Student: What surface does the binder cover on our target, the DUF4303 domain-containing protein from Xanthocytophaga?

Target: MQPFDFNLFRQQVKEATQNALIEATRQYTGEVCAFALYSDEGVLTLSPAVNTLSYLQKQQAEDPDNTEYYQWSPAEWKNEGNLATEDFNQLSALLRNTVLGKTYTESFPRFRENVFETVVSVLEEMRKENWFQNMILVFTITDYDNPRKESNWIKRLNDSVHAENFRLWRHSWG

Starting binder: MDLRIRRLYGIVKHHAKTLRFILEDQPDLDPEFRERLREAYREALRIVRELAEILGEDEDDDRFFRRYRPV

This is the structural model for those sequences.
Amino acid sequence: MQPFDFNLFRQQVKEATQNALIEATRQYTGEVCAFALYSDEGVLTLSPAVNTLSYLQKQQAEDPDNTEYYQWSPAEWKNEGNLATEDFNQLSALLRNTVLGKTYTESFPRFRENVFETVVSVLEEMRKENWFQNMILVFTITDYDNPRKESNWIKRLNDSVHAENFRLWRHSWG
Amino acid sequence: MDLRIRRLYGIVKHHAKTLRFILEDQPDLDPEFRERLREAYREALRIVRELAEILGEDEDDDRFFRRYRPV
């Protein structure tokens, strides 16, 4: 059994994300306004999501008191997990095999941190390569409640205006 | 709308998906542990349905309920 290969994982995440973007821009011509990768605290899945401007505006019109929730929450977006499904199923199975098989060599919290950092760094790189254009870009954890870390990820991936809007909204939860 | 309930709905849906994937792609699990995961999956689905009812979500229009059925 070989140790988890973070370099190969990084390459595979980038390729899967490129494929998801190609599918999304083909399927939602001219409409994609947000892209996300999301995982869980157990590091058992990695999934893409995209939102479209018309879908976002519809939800915000129907619930105008919660506009930032719809802006930043991939669970509410137009396409949750139905892009590049073979690629992300393979990545998620790799993560499950590693975590449940306990083939990682560091502590689990350290392994988790390294996986999440790898994913965020791919998104940062692809942003610099202009893959996302003017999209909102999100990495998040579906069962996570760490406003400081969530805000830092958003800040790394977005312009300062959007990042400050996220921070203010996220801290308004109480 | 109560955003905490809506957020919980998304979390439990994700939890259910993860349990189903484990049940599908981890064939070598201890049989007793596998049965406990199956029970957890069924309970997660029950909770998602209760939350959907609270939120007014239509189960017939949601792809989640078509894909993730009790096993």

Tutor: It covers a mixture of helices, loops and strand residues, mostly using its first helix. That helix runs from the target's N66, Y69 and E76, past D40, L44, T45 and D143, to R96, N97 and L100. All structures and binding effects here are predictions from modelled interfaces, with nothing measured. Each trial is compared with the best design so far, the incumbent.

Student: What happens with Q to L at position 26 of the binder?

Tutor: Q26 hydrogen-bonds to the target's N97 and rests against L100. The change is predicted to diminish binding greatly. The variant cannot be placed reliably, but leucine's inability to make that hydrogen bond may be the cause.

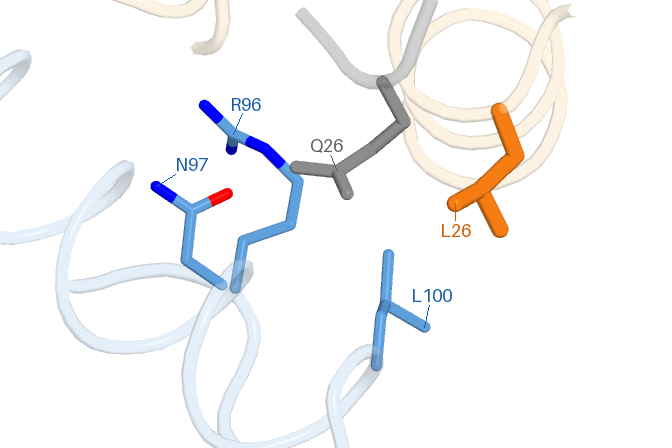
Q to L at position 26, with the old side chain gray, the new one orange, and target residues R96, N97 and L100 blue. Throughout, dashed lines are the polar contacts of just the one model drawn; the text counts only contacts that most of the models share.

Student: And T to I at position 18?

Tutor: T18, in the first helix, touches the target's L44. This variant is predicted to bind far more tightly and becomes the incumbent. Isoleucine reaches D40 and T45 as well, probably filling the space better with its larger nonpolar side chain. The binder's H14 gains a hydrogen bond to target T142, though it loses some packing against T45.

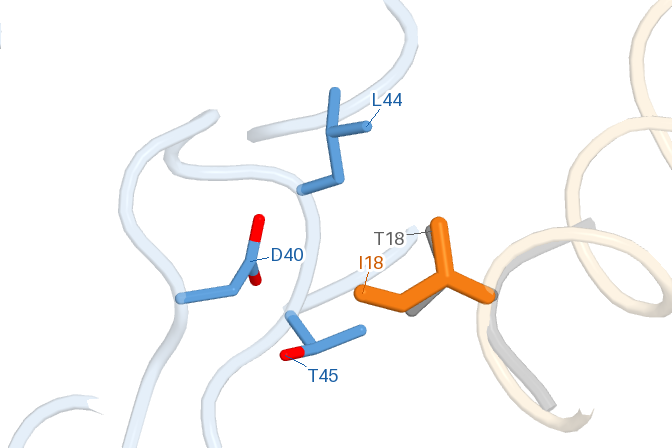
T to I at position 18, beside target D40, L44 and T45.

Student: What about D to E at position 25 with Q to E at position 26?

Tutor: D25 lies against the target's R96 and forms a salt bridge with it, while Q26 bonds to N97. The calculation strongly disfavors the pair. No dependable pose emerges, and this trial cannot divide the blame.

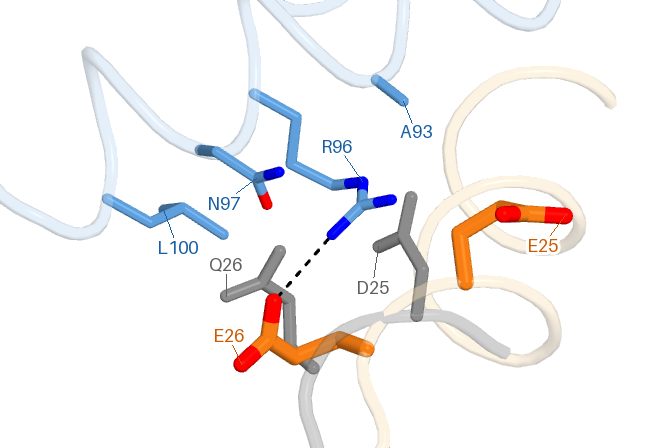
D to E at position 25 and Q to E at position 26, near target R96, N97 and L100.

Student: Then D to E at position 25 alone?

Tutor: D25 both touches and pairs with target R96, and lengthening it is predicted to be very harmful. Glutamate keeps the salt bridge but loses the packing. Charge alone seems insufficient, and the shorter reach of aspartate may fit better.

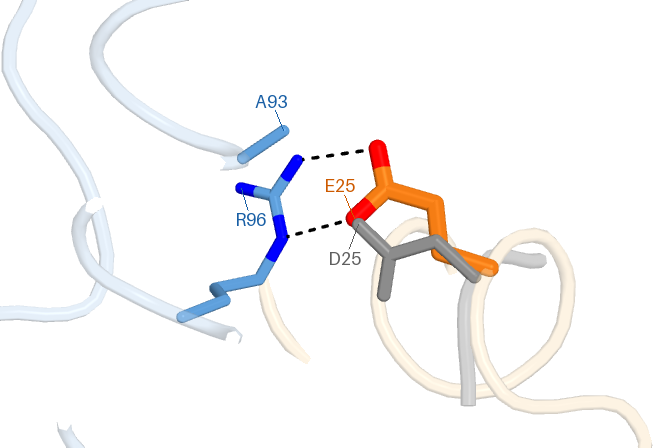
D to E at position 25, near target A93 and R96.

Student: How does R to W at position 6 fare?

Tutor: R6 leans on the target's Y69 and forms a salt bridge with E76. With tryptophan, the design is predicted to bind much more weakly. Its placement is uncertain, but a bulky neutral ring cannot replace the charge pairing, which may explain the loss.

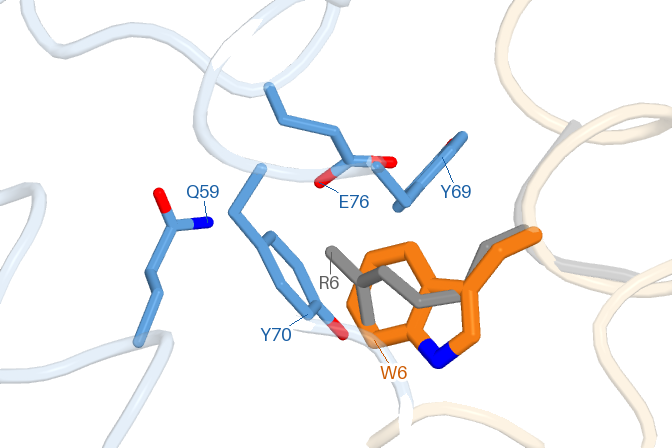
R to W at position 6, laid onto the earlier design's pose, near target Y69, Y70 and E76.

Student: And F to K at position 21?

Tutor: F21 contacts the target's T45 and R96. Lysine is predicted to diminish binding sharply. It only grazes R96, the binder shifts, and its R7 and D25 lose packing against target Y69 and R96, respectively. A positive charge beside an arginine is plausibly the trouble.

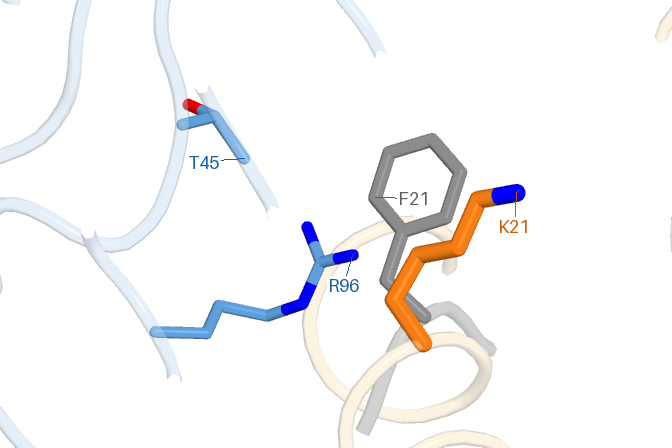
F to K at position 21, beside target T45 and R96.

Student: What does L to V at position 3 do?

Tutor: L3 sits against the target's N66 and Y69. Valine is predicted to boost binding and is carried forward. It keeps those neighbors, while the binder's M1 gains a backbone hydrogen bond to N66. The binder's R7 trades packing on Y69 for a backbone hydrogen bond to it, and also bonds to the backbone of target Y144. Perhaps the smaller side chain lets this end settle closer.

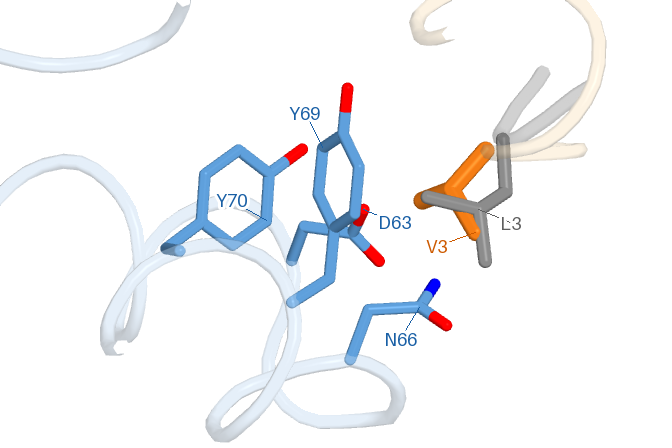
L to V at position 3, near target N66 and Y69.

Student: What about I to L at position 11?

Tutor: I11 nestles against the target's T142 and D143. The swap is predicted to be very harmful. Leucine retains only D143, and the backbone hydrogen bonds from binder M1 and R7 disappear, despite some new contacts elsewhere. The two side chains are isomers, so the position of the branch probably matters.

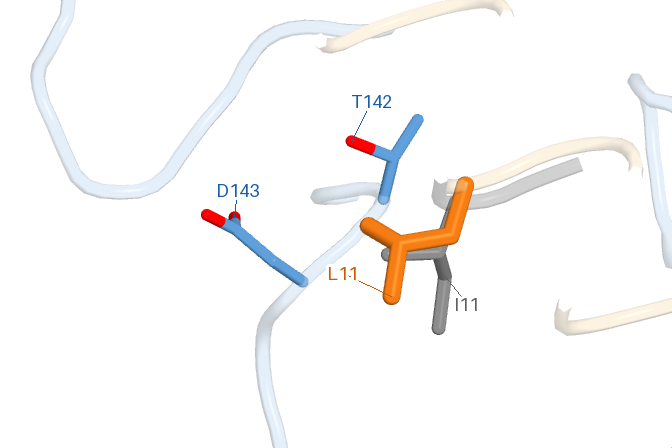
I to L at position 11, beside target T142 and D143.

Student: Take M to P at position 1 with Q to F at position 26.

Tutor: M1's backbone bonds to the target's N66, and Q26 bonds to N97. Together, the changes are predicted to diminish binding. Proline touches target D63 and phenylalanine meets R96, N97 and L100, but both hydrogen bonds vanish, as does binder D25's packing against R96. The new contacts apparently fail to compensate, though either change could be responsible.

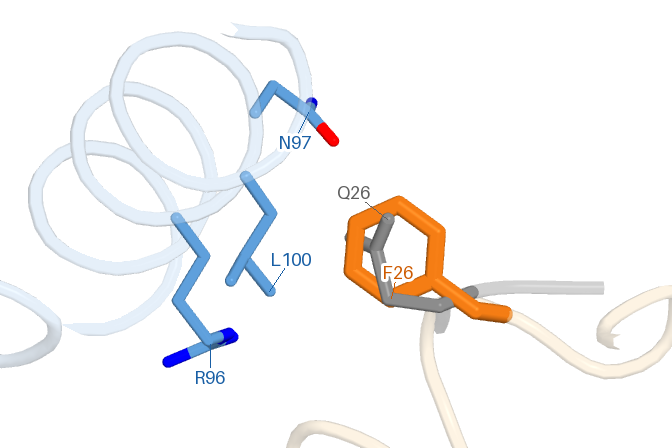
Q to F at position 26, near target R96, N97 and L100.

Student: And R to E at position 36?

Tutor: R36, in the second helix, has no lasting contact with the target. Reversing its charge is predicted to be harmless but no gain, so the incumbent stays. Glutamate finds no partner either, which likely explains the indifference.

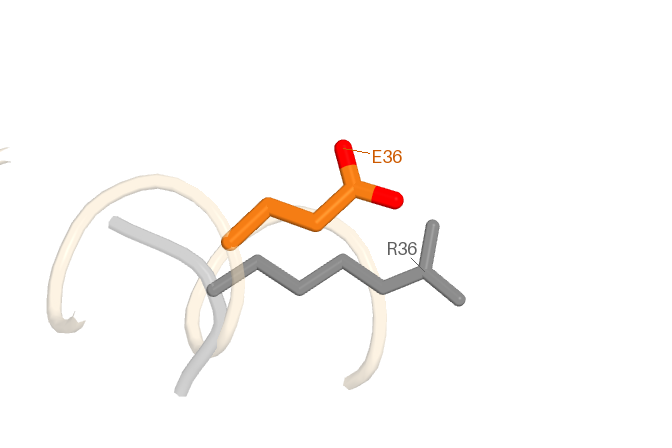
R to E at position 36, with no target residue close enough to draw.

Student: What about H to K at position 15 with F to A at position 21?

Tutor: H15 hydrogen-bonds to the target's D143, and F21 touches T45 and R96. The calculation favors the pair, which joins the incumbent. Lysine makes no persistent contact, and alanine keeps only R96. Those losses do not explain the gain, and neither change can claim it alone.

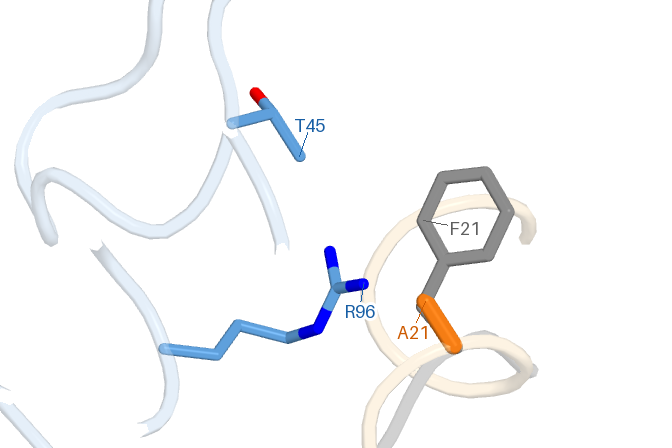
F to A at position 21, beside target T45 and R96.

Student: How does I to E at position 18 fare?

Tutor: I18 fits against the target's D40, L44 and T45. With glutamate, the design is predicted to bind far more weakly. The new acid sits close to D40, and binder H14 loses its hydrogen bonds to target T45 and T142. Repulsion between like charges probably disturbs the whole patch.

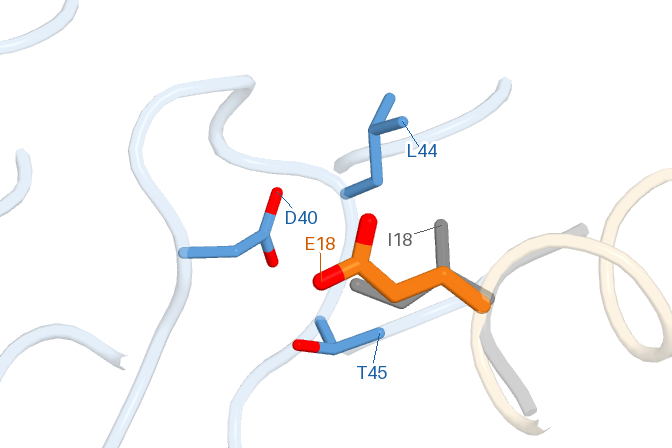
I to E at position 18, beside target D40, L44 and T45.

Student: And G to H at position 10?

Tutor: G10 just brushes the target's A75. Histidine is predicted to leave binding about the same and is not kept. It contacts A75 and E76 and hydrogen-bonds to the latter, but binder R7 loses its backbone bond to target Y69. Gain and loss may cancel.

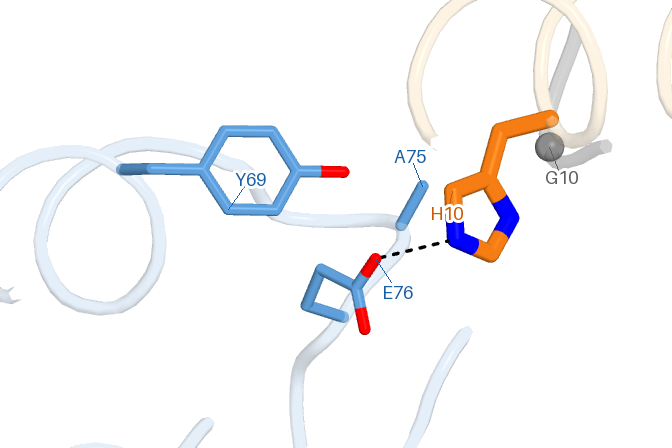
G to H at position 10, near target Y69, A75 and E76.

Student: What about R to V at position 7 with D to E at position 25?

Tutor: R7 bonds to the target's Y69 and Y144 and lies against W173, while D25 pairs with R96. This combination is heavily disfavored by the calculation, and no trustworthy pose results. Valine lacks arginine's reach, but the change at position 25 was already predicted to be very harmful alone, so valine's share is unknown.

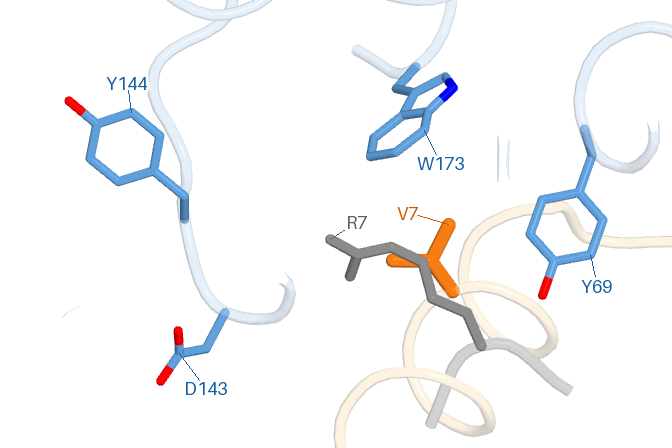
R to V at position 7, near target Y69, Y144 and W173.

Student: Suppose G to H at position 10 comes with I to E at position 54?

Tutor: G10 scarcely meets the target's A75, and I54, in the second helix, has no regular target contact. The pair is predicted to be harmless, without displacing the incumbent. Histidine again gains the bond to target E76 while binder R7 loses its bond to Y69. Glutamate finds no partner and seems to add nothing.

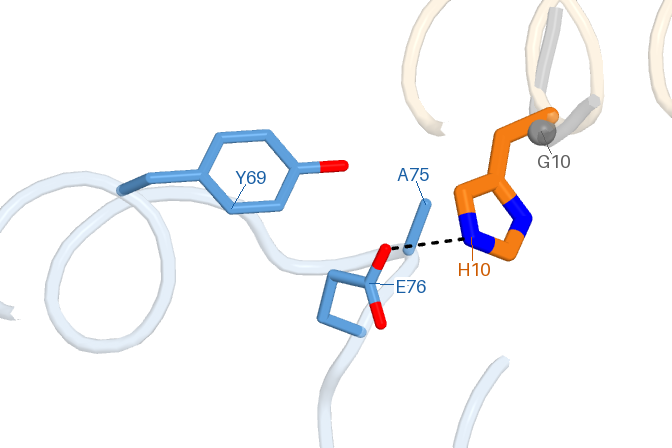
G to H at position 10, with target Y69, A75 and E76.

Student: And I to V at position 22?

Tutor: I22 rests on the target's L100. The calculation neither favors nor disfavors valine, so isoleucine stays. Valine still reaches L100, suggesting that either branched nonpolar side chain serves.

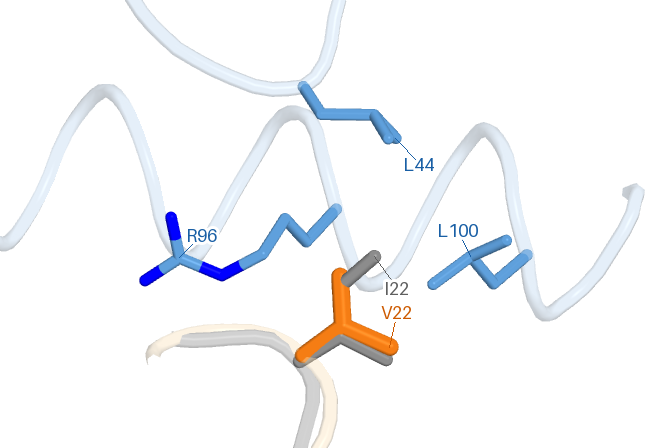
I to V at position 22, near target L44, R96 and L100.

Student: What does A to V at position 21 do?

Tutor: A21 touches the target's R96. The valine variant is predicted to bind more weakly. It also touches R96, but binder D25 loses its packing there, as it did with lysine. Phenylalanine allowed that packing, so size alone is unlikely to be the reason; valine's branching close to the backbone may fit poorly.

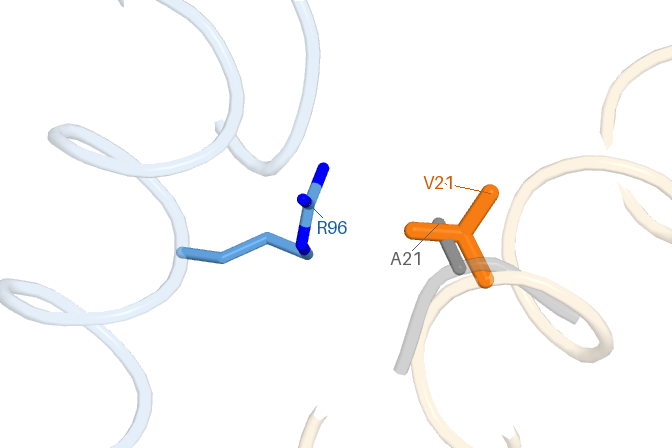
A to V at position 21, beside target R96.

Student: And E to G at position 32?

Tutor: E32, in the second helix, makes no sustained target contact. Glycine is predicted to make little difference to binding and is not adopted. It too stays off the interface, which probably accounts for the result.

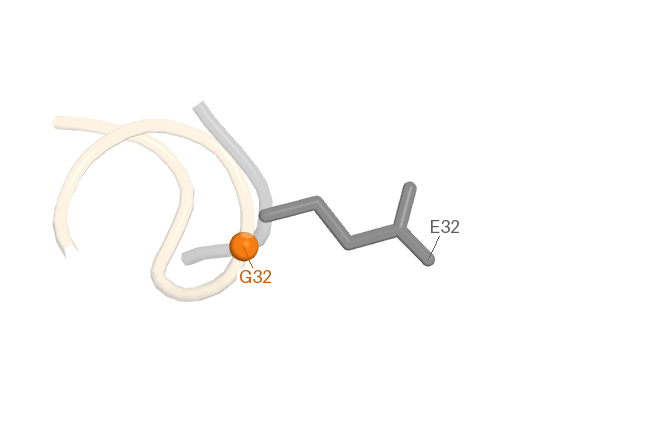
E to G at position 32, with no target residue close enough to draw.

Student: Which design is best overall?

Tutor: The one carrying L to V at position 3, H to K at position 15, T to I at position 18 and F to A at position 21. It is predicted to bind far more tightly than the start, with a confidently modelled interface.

Its sequence: MDVRIRRLYGIVKHKAKILRAILEDQPDLDPEFRERLREAYREALRIVRELAEILGEDEDDDRFFRRYRPV

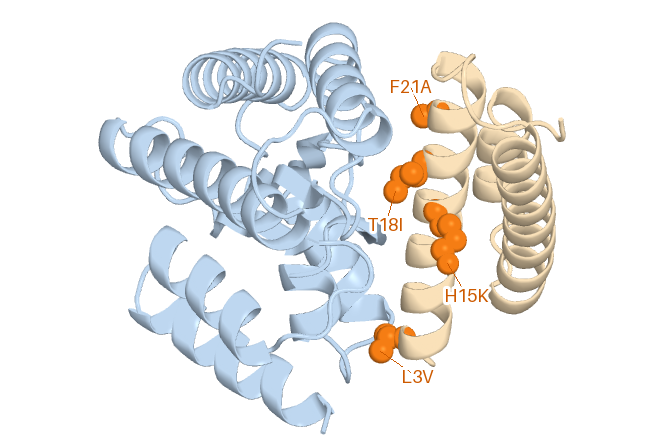
The final complex, with the target pale blue, the binder pale orange, and side chains that differ from the start as orange spheres.

Student: So what does this target want from a binder?

Tutor: The predictions favor one helix carrying well-fitted nonpolar side chains between polar anchors. At one end, binder V3 suits target N66 and Y69, R6 supplies a positive charge for E76, and R7 reaches Y144 and W173. In the middle, they favor isoleucine at position 11 against target T142 and D143, and at position 18 against D40, L44 and T45. Binder H14 hydrogen-bonds between these patches, though it is never varied.

At the far end, they favor the short acid D25 for target R96, the amide Q26 for N97, and isoleucine or valine at position 22 for L100. Alanine suits position 21, although its gain comes paired with K15.

They disfavor an acid at position 18, lysine or valine at 21, leucine at 11, glutamate at 25, and nonpolar replacements for R6 or Q26. The changes tried at position 10 and on the second helix make little predicted difference.